Biochemist: Which surface does this nanobody cover on its target, an ArsR family transcriptional regulator from the DPANN group?

The target reads: MKSLFLKKQGTTPRNKVLDFLITYQELDYSLKEIAKLSGAGYSTIKILIKKLVKDRWVAPTRKISKIILYKLNVNNPEVKKFIEFYWEVIENEIQGREKVPVKDDFKSSSMKGLAVSAREV

The starting nanobody reads: QVQLVESGGGLVQPGGSLRLSCAASGFSFSNTAFGWYRQAPGKQRELVARFWQGIFTSYADSVKGRFTISGDNAKNTVYLQMNSLKPEDTAVYYCNAIAYLGRLSGTAESYWGQGTQVTVSS

In silico complex, binder last:
């Protein structure tokens, strides 16, 4: 199932990785974990994470044995603006759905005639 | 399940301070975007502050420098510290959460508290 961000912005490997890292940003992850959990191919992730590290969007955090872990670089001003955009996309989609009066129409068919008259006081 | 309950509203003089609390039962800060909204009489509800994933904040221009949103994950509580209050801050303040609960990805849902009244009058 695609996130609301991926539905609106597309399912490119970059968007898949950023969606994952933002959603689960409390932890750091190996390249294998990022590939598995983002749904992007491992060879693609190797190339993409190198670019994201060069651009300071992702940072290596620690090395466990021979495995390097990576995390979104939330101190980068570009990353901060992207994360604000990310949640604005989510919020706009959800609030747009909340403005559609689906359940209120169903509920109002029984007793709201009386309540509507009373609320004009 | 999940619940948001606001508290801490009241009457205060201009220049005064209040701290609002939002008890956020059933939410995890690591996958939730919390917000405070307000609605003044006869006006549209507006975003005041966003506190998401326990780390990042943003503020409406009208409250920058005066309001601070924060959270205490151990108490499942989100706060809005409001300083230098003005009459135009008078509104019902609502806690909001957007969270990925249950089904991940594409199942983010919006949740609202009942609101708490803040009145700033001379």
């Amino acid at each position: 199932m695609k996130s609301l961000f991926l539905k609106k912005q597309g399912t490119t490997p970059r968007n898949k990785v950023l969606d994952f890292l933002i959603t689960y940003q409390e932890l750091d992850y190996s390249l294998k974990e990022i590939a598995k959990l983002s749904g992007a191919g491992y060879s693609t992730i190797k190339i993409l994470i190198k670019k994201l590290v060069k651009d300071r969007w992702v940072a290596p955090t620690r090395k466990i044995s021979k495995i390097i872990l990576y995390k979104l670089n939330v101190n980068n001003p570009e990353v901060k603006k992207f994360i604000e955009f990310y949640w604005e996309v989510i919020e706009n989609e959800i609030q747009g759905r909340e403005k559609v009066p689906v359940k209120d129409d169903f509920k109002s068919s029984s007793m709201k005639g009386l309540a509507v008259s009373a609320r004009e006081v | 399940q999940v619940q948001l309950v606001e508290s801490g509203g009241g009457l205060v003089q201009p220049g005064g301070s209040l701290r609002l609390s939002c008890a956020a039962s059933g939410f995890s800060f690591s996958n939730t975007a919390f917000g405070w909204y307000r609605q003044a009489p006869g006006k549209q509800r507006e975003l005041v502050a966003r506190f998401w994933q326990g780390i990042f904040t943003s503020y409406a221009d009208s409250v920058k420098g005066r309001f601070t949103i924060s959270g205490d994950n151990a108490k499942n509580t989100v706060y809005l510290q409001m300083n230098s209050l003005k009459p135009e801050d008078t509104a019902v303040y609502y806690c909001n959460a957007i969270a990925y609960l249950g089904r991940l990805s594409g199942t983010a849902e919006s949740y609202w508290g009942q609101g708490t009244q803040v009145t700033v009058s001379s």

Structural biologist: A mostly helical patch, where the target's I83, W87 and I94 offer hydrophobic surface beside polar Q25, E26 and E91. Numbering is sequential along each chain. All structures and binding effects here are computed, with no experimental measurements behind them.

Biochemist: Each round modifies the baseline, the best nanobody so far. What comes of F to M at position 56 and I to F at 98?

Structural biologist: Predicted affinity is far lower. In the baseline, F56 rests against the target's V74 and I83, and I98 against its W87, E91 and I94. The variant has no reliable placement, and either substitution could be responsible.

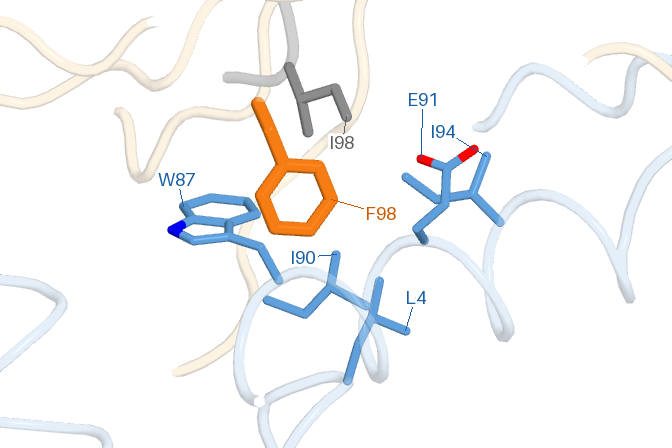
I to F at position 98 near target W87, E91 and I94, with the old side chain gray, the new orange and target residues blue. The close-ups each come from a single predicted structure, whose polar contacts are dashed; the text follows the consensus of the predictions, so the two can differ.

Biochemist: And A to L at position 33, in CDR1?

Structural biologist: It ranks about level, so the baseline stays. Both side chains contact target W87. The nanobody shifts, bringing its I55 onto I83 and its F56 onto W87, without net benefit.

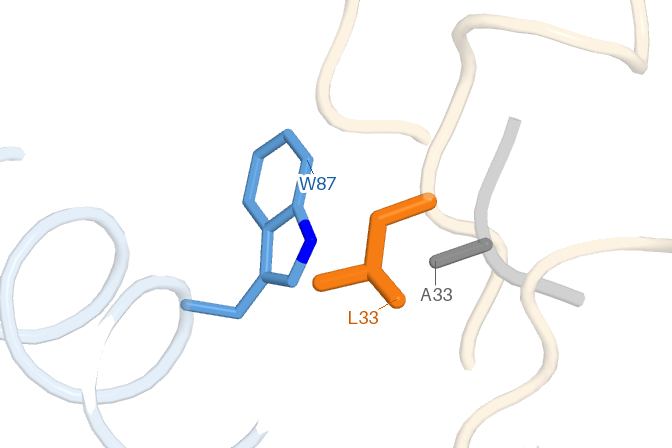
A to L at position 33, beside target W87.

Biochemist: What about Q to S at position 53, I to K at 98, G to L at 106 and A to G at 108?

Structural biologist: Computed binding goes down sharply, with no dependable pose. Serine may be too short for Q53's hydrogen bonds to target I22, Q25 and W87, and lysine brings charge to a largely hydrophobic contact, though neither is tested alone.

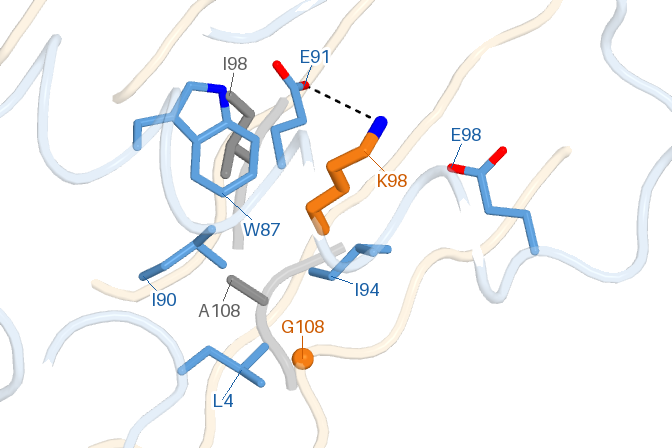
I to K at position 98 and A to G at 108, near target W87, I90 and I94.

Biochemist: E to W at position 109, in CDR3?

Structural biologist: That is predicted to destabilize the complex. E109 only grazes target I94 and the variant's placement is uncertain, so contacts offer no explanation.

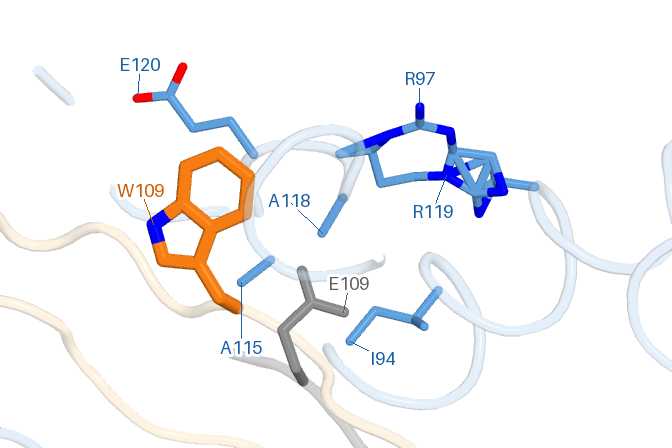
E to W at position 109, near target I94 and R97.

Biochemist: How do A to S at position 108 and S to Y at 110 fare?

Structural biologist: They rank much lower, without a trustworthy pose. A108 skims target I90 and I94, while S110 sits against I94. Tyrosine might crowd that spot, or serine might suit the hydrophobic neighbours poorly.

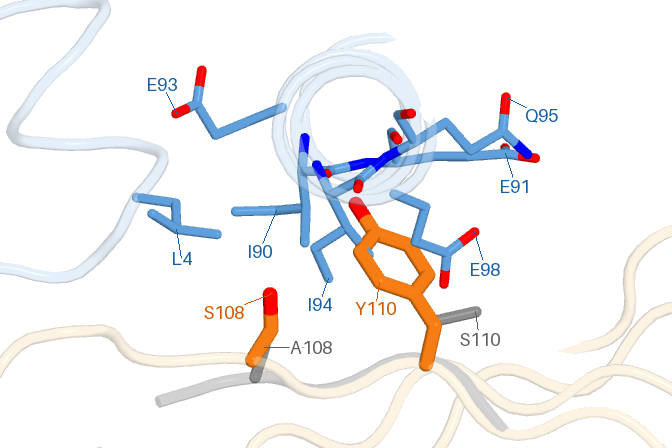
A to S at position 108 and S to Y at 110, overlaid on the earlier pose near target I90 and I94.

Biochemist: Take I to V at position 98, G to I at 106, T to L at 107 and S to A at 110.

Structural biologist: The variant is predicted to bind far worse and cannot be placed reliably. Positions 106 and 107 originally brush the target's N-terminus, while 98 and 110 contact I94. Every substitution at 98 so far accompanies a steep drop, but always alongside others.

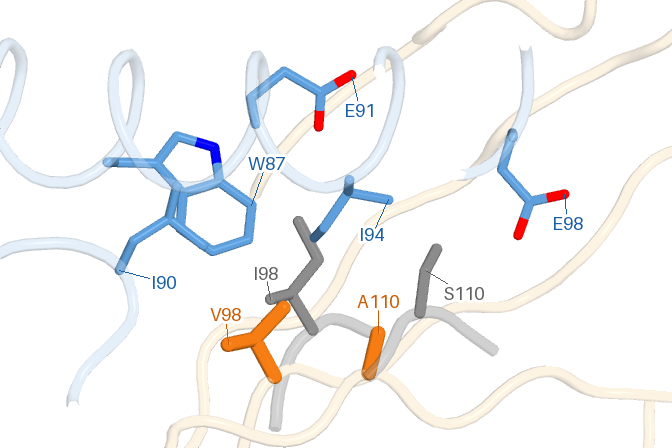
I to V at position 98 and S to A at 110, near target W87 and I94.

Biochemist: And I to V at position 55 with A to V at 108?

Structural biologist: Predicted affinity is lower. I55 has only a glancing contact with target Q25, as A108 does with I90 and I94. With no convincing pose, the cause is unclear.

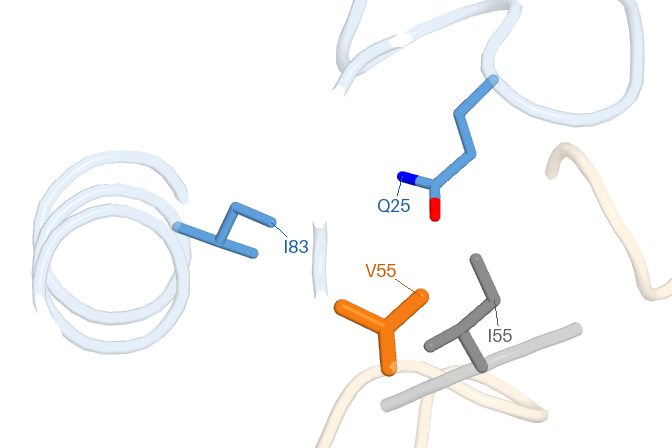
I to V at position 55, near target Q25 and I83.

Biochemist: What follows from R to F at position 50, F to I at 56, L to E at 104 and G to A at 106?

Structural biologist: Computed binding is essentially unchanged, and the baseline stands. In a shifted pose, position 50 trades its salt bridge with target E91 for packing on W87. I56 meets K80 and I83, A106 reaches K2, and E104 holds no steady contact. Gains and losses may cancel.

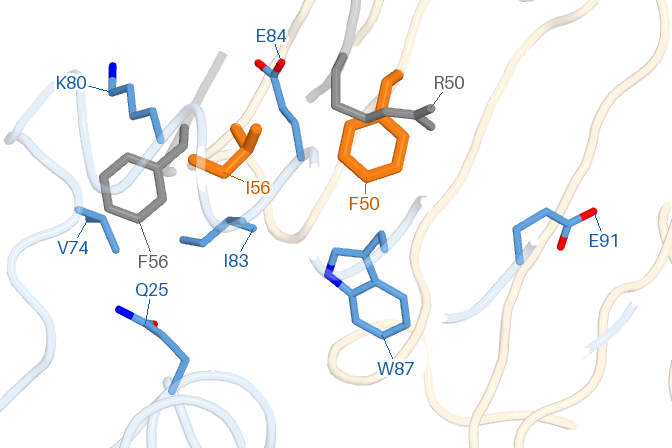
R to F at position 50 and F to I at 56, near target K80, I83, W87 and E91.

Biochemist: Consider W to Y at position 52, F to Q at 56, L to V at 104 and A to L at 108.

Structural biologist: These are predicted to destabilize the complex greatly, leaving its geometry uncertain. W52 and F56 cover the target's V74, I83 and W87 between them, so adding polar groups there may be costly.

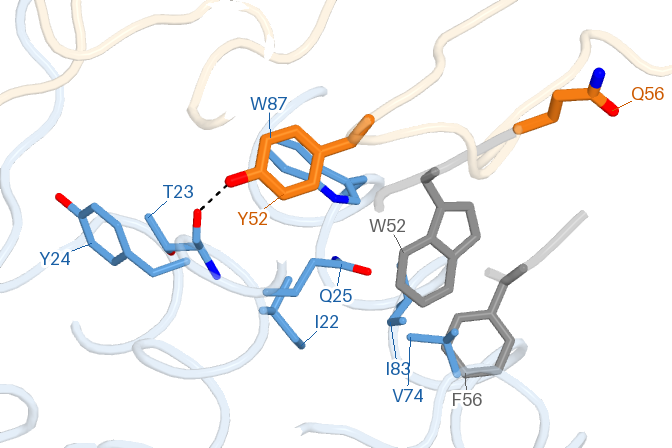
W to Y at position 52 and F to Q at 56, near target V74, I83 and W87.

Biochemist: What about W to F at position 52 with L to G at 104?

Structural biologist: This ranks higher and becomes the baseline. F52 keeps target W87 but leaves I83, and G104 gives up faint contacts with M1 and Y24. The pose shifts, settling nanobody I55 against K80 and I83, and F56 against W87. The smaller ring may allow this, though glycine could contribute.

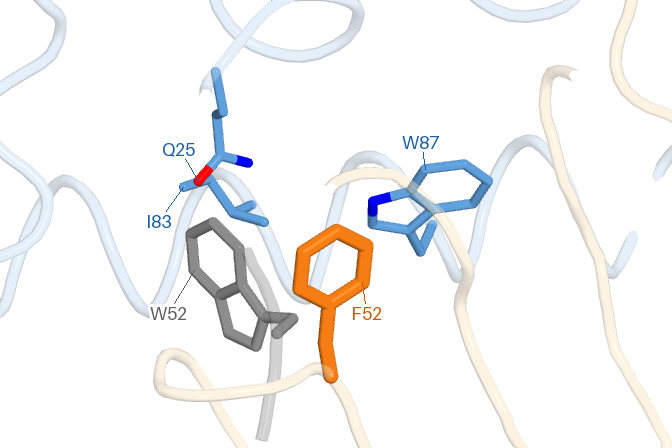
W to F at position 52, near target I83 and W87.

Biochemist: And A to L at position 33 on this baseline?

Structural biologist: Predicted affinity is higher, so leucine is kept. It still contacts target W87, but the pose adjusts and nanobody F52 gains I83. The same substitution is neutral in the starting design, so its value apparently depends on the changes at 52 and 104.

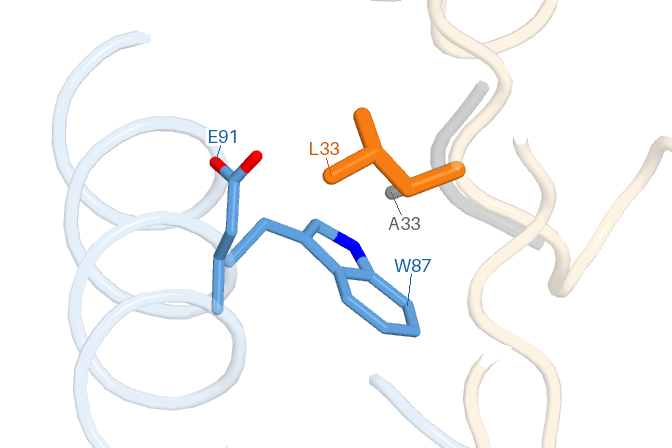
A to L at position 33, near target W87 and E91.

Biochemist: What does A to V at position 108 do alone?

Structural biologist: The ranking hardly moves, and alanine stays. With a shift in pose, valine turns slight contacts with target L4, I90 and I94 into real packing, yet that alone brings no clear gain.

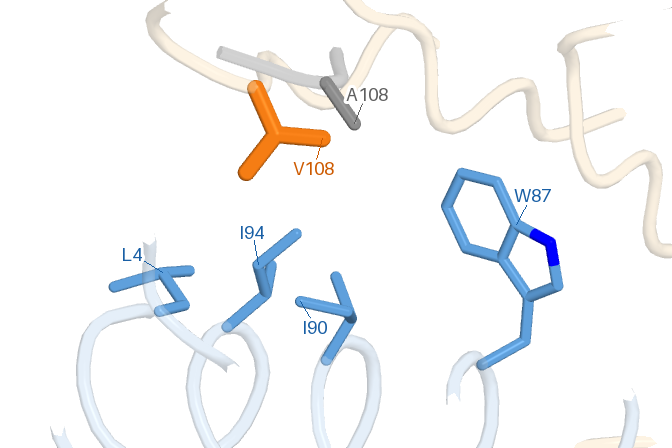
A to V at position 108, near target L4, I90 and I94.

Biochemist: Suppose we combine S to T at position 28, I to V at 55, T to I at 107 and A to V at 108.

Structural biologist: The combination is predicted to bind better, and all four carry forward. V55 retains target V74, K80 and I83 and adds a backbone hydrogen bond to K80. I107 lies against M1, V108 against L4, I90 and I94, and T28 has no lasting contact. No single substitution can be credited. The two valines together rank lower in the starting design, so context seems to matter again.

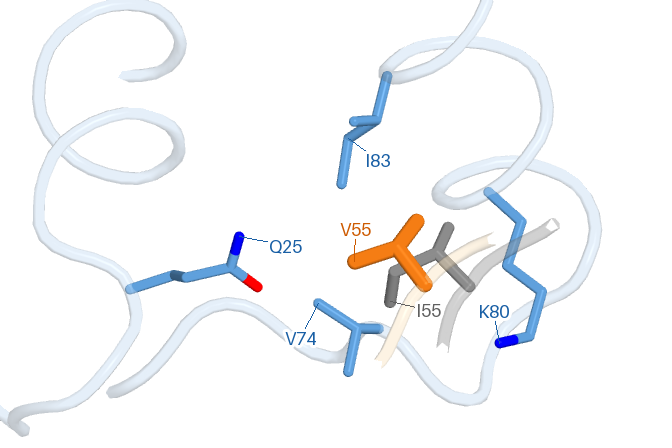
I to V at position 55, near target V74, K80 and I83.

Biochemist: How about S to A at position 30, L to G at 33, R to Y at 50 and Y to M at 100?

Structural biologist: Computed binding goes down steeply, and no credible pose emerges. Glycine removes a side chain from target W87, tyrosine cannot form R50's salt bridges with E88 and E91, and methionine lacks Y100's hydroxyl for hydrogen bonding to Y86. Any of these could matter, as could disturbing S30 beside Q25 and E26.

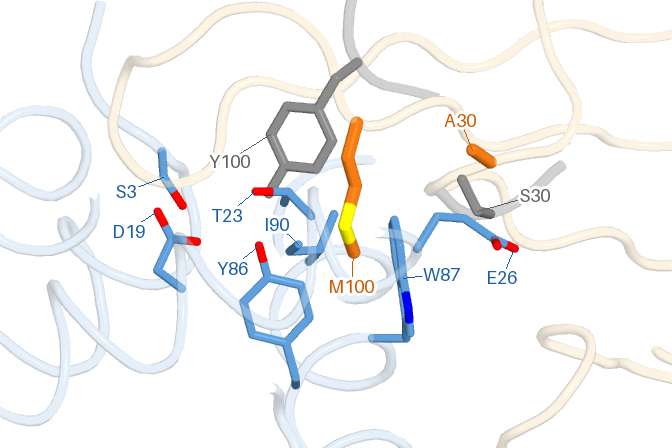
S to A at position 30 and Y to M at 100, overlaid on the earlier pose near target T23, E26, Y86 and W87.

Biochemist: And L to G at position 33, R to S at 50, V to E at 55 and Y to P at 100?

Structural biologist: That ranks far lower, with no secure placement. The same side chains disappear from 33, 50 and 100, while glutamate puts charge beside target V74 and I83. Proline may also distort CDR3.

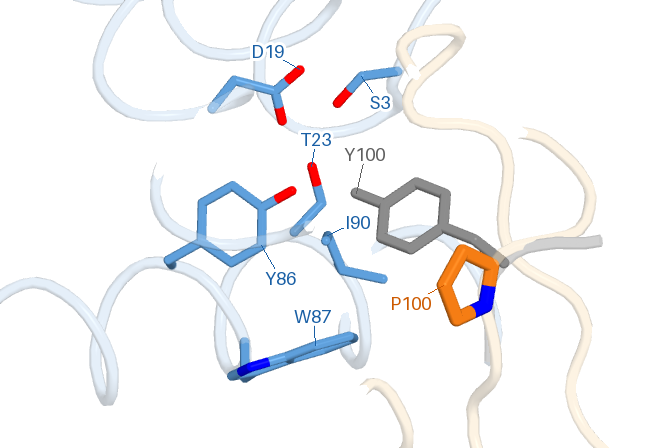
Y to P at position 100, overlaid on the earlier pose near target T23, Y86, W87 and I90.

Biochemist: Which design is best overall?

Structural biologist: The one with T28, L33, F52, V55, G104, I107 and V108. Its predicted affinity is far higher than the starting nanobody's, and its interface is modelled confidently.

It reads: QVQLVESGGGLVQPGGSLRLSCAASGFTFSNTLFGWYRQAPGKQRELVARFFQGVFTSYADSVKGRFTISGDNAKNTVYLQMNSLKPEDTAVYYCNAIAYLGRGSGIVESYWGQGTQVTVSS

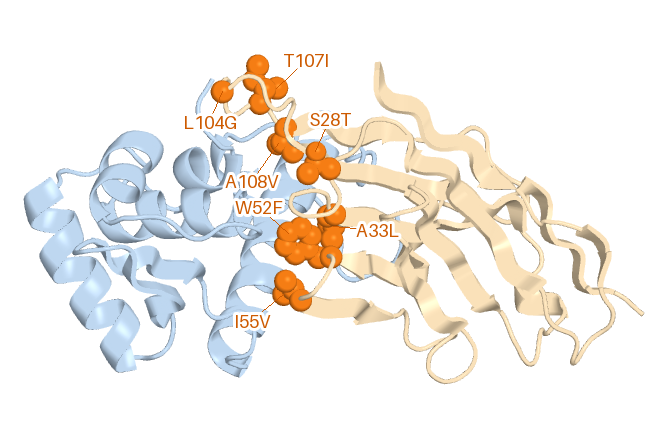
The final complex, with the target pale blue, the nanobody pale orange and side chains differing from the start as orange spheres.

Biochemist: So what does this target want from a binder?

Structural biologist: The predictions favor surrounding its W87 with hydrophobic and aromatic side chains, here the nanobody's L33, F52, F56, I98 and Y100. Aliphatic residues suit the flanks: V55 against the target's V74, K80 and I83, and I107 and V108 against its M1, L4, I90 and I94.

Polar partners complete the modelled interface. Nanobody R50 pairs with E88 and E91, although one variant ranks level without it. Y37 hydrogen bonds to E91, Y100 to Y86, Q53 to E26, and S30 to Q25 through the backbone.

The predictions argue against tryptophan at 109 and, less directly, against replacing I98 or Y100, adding bulk at 110, or putting charged or polar side chains at 55 and 56, since that evidence comes from combined substitutions.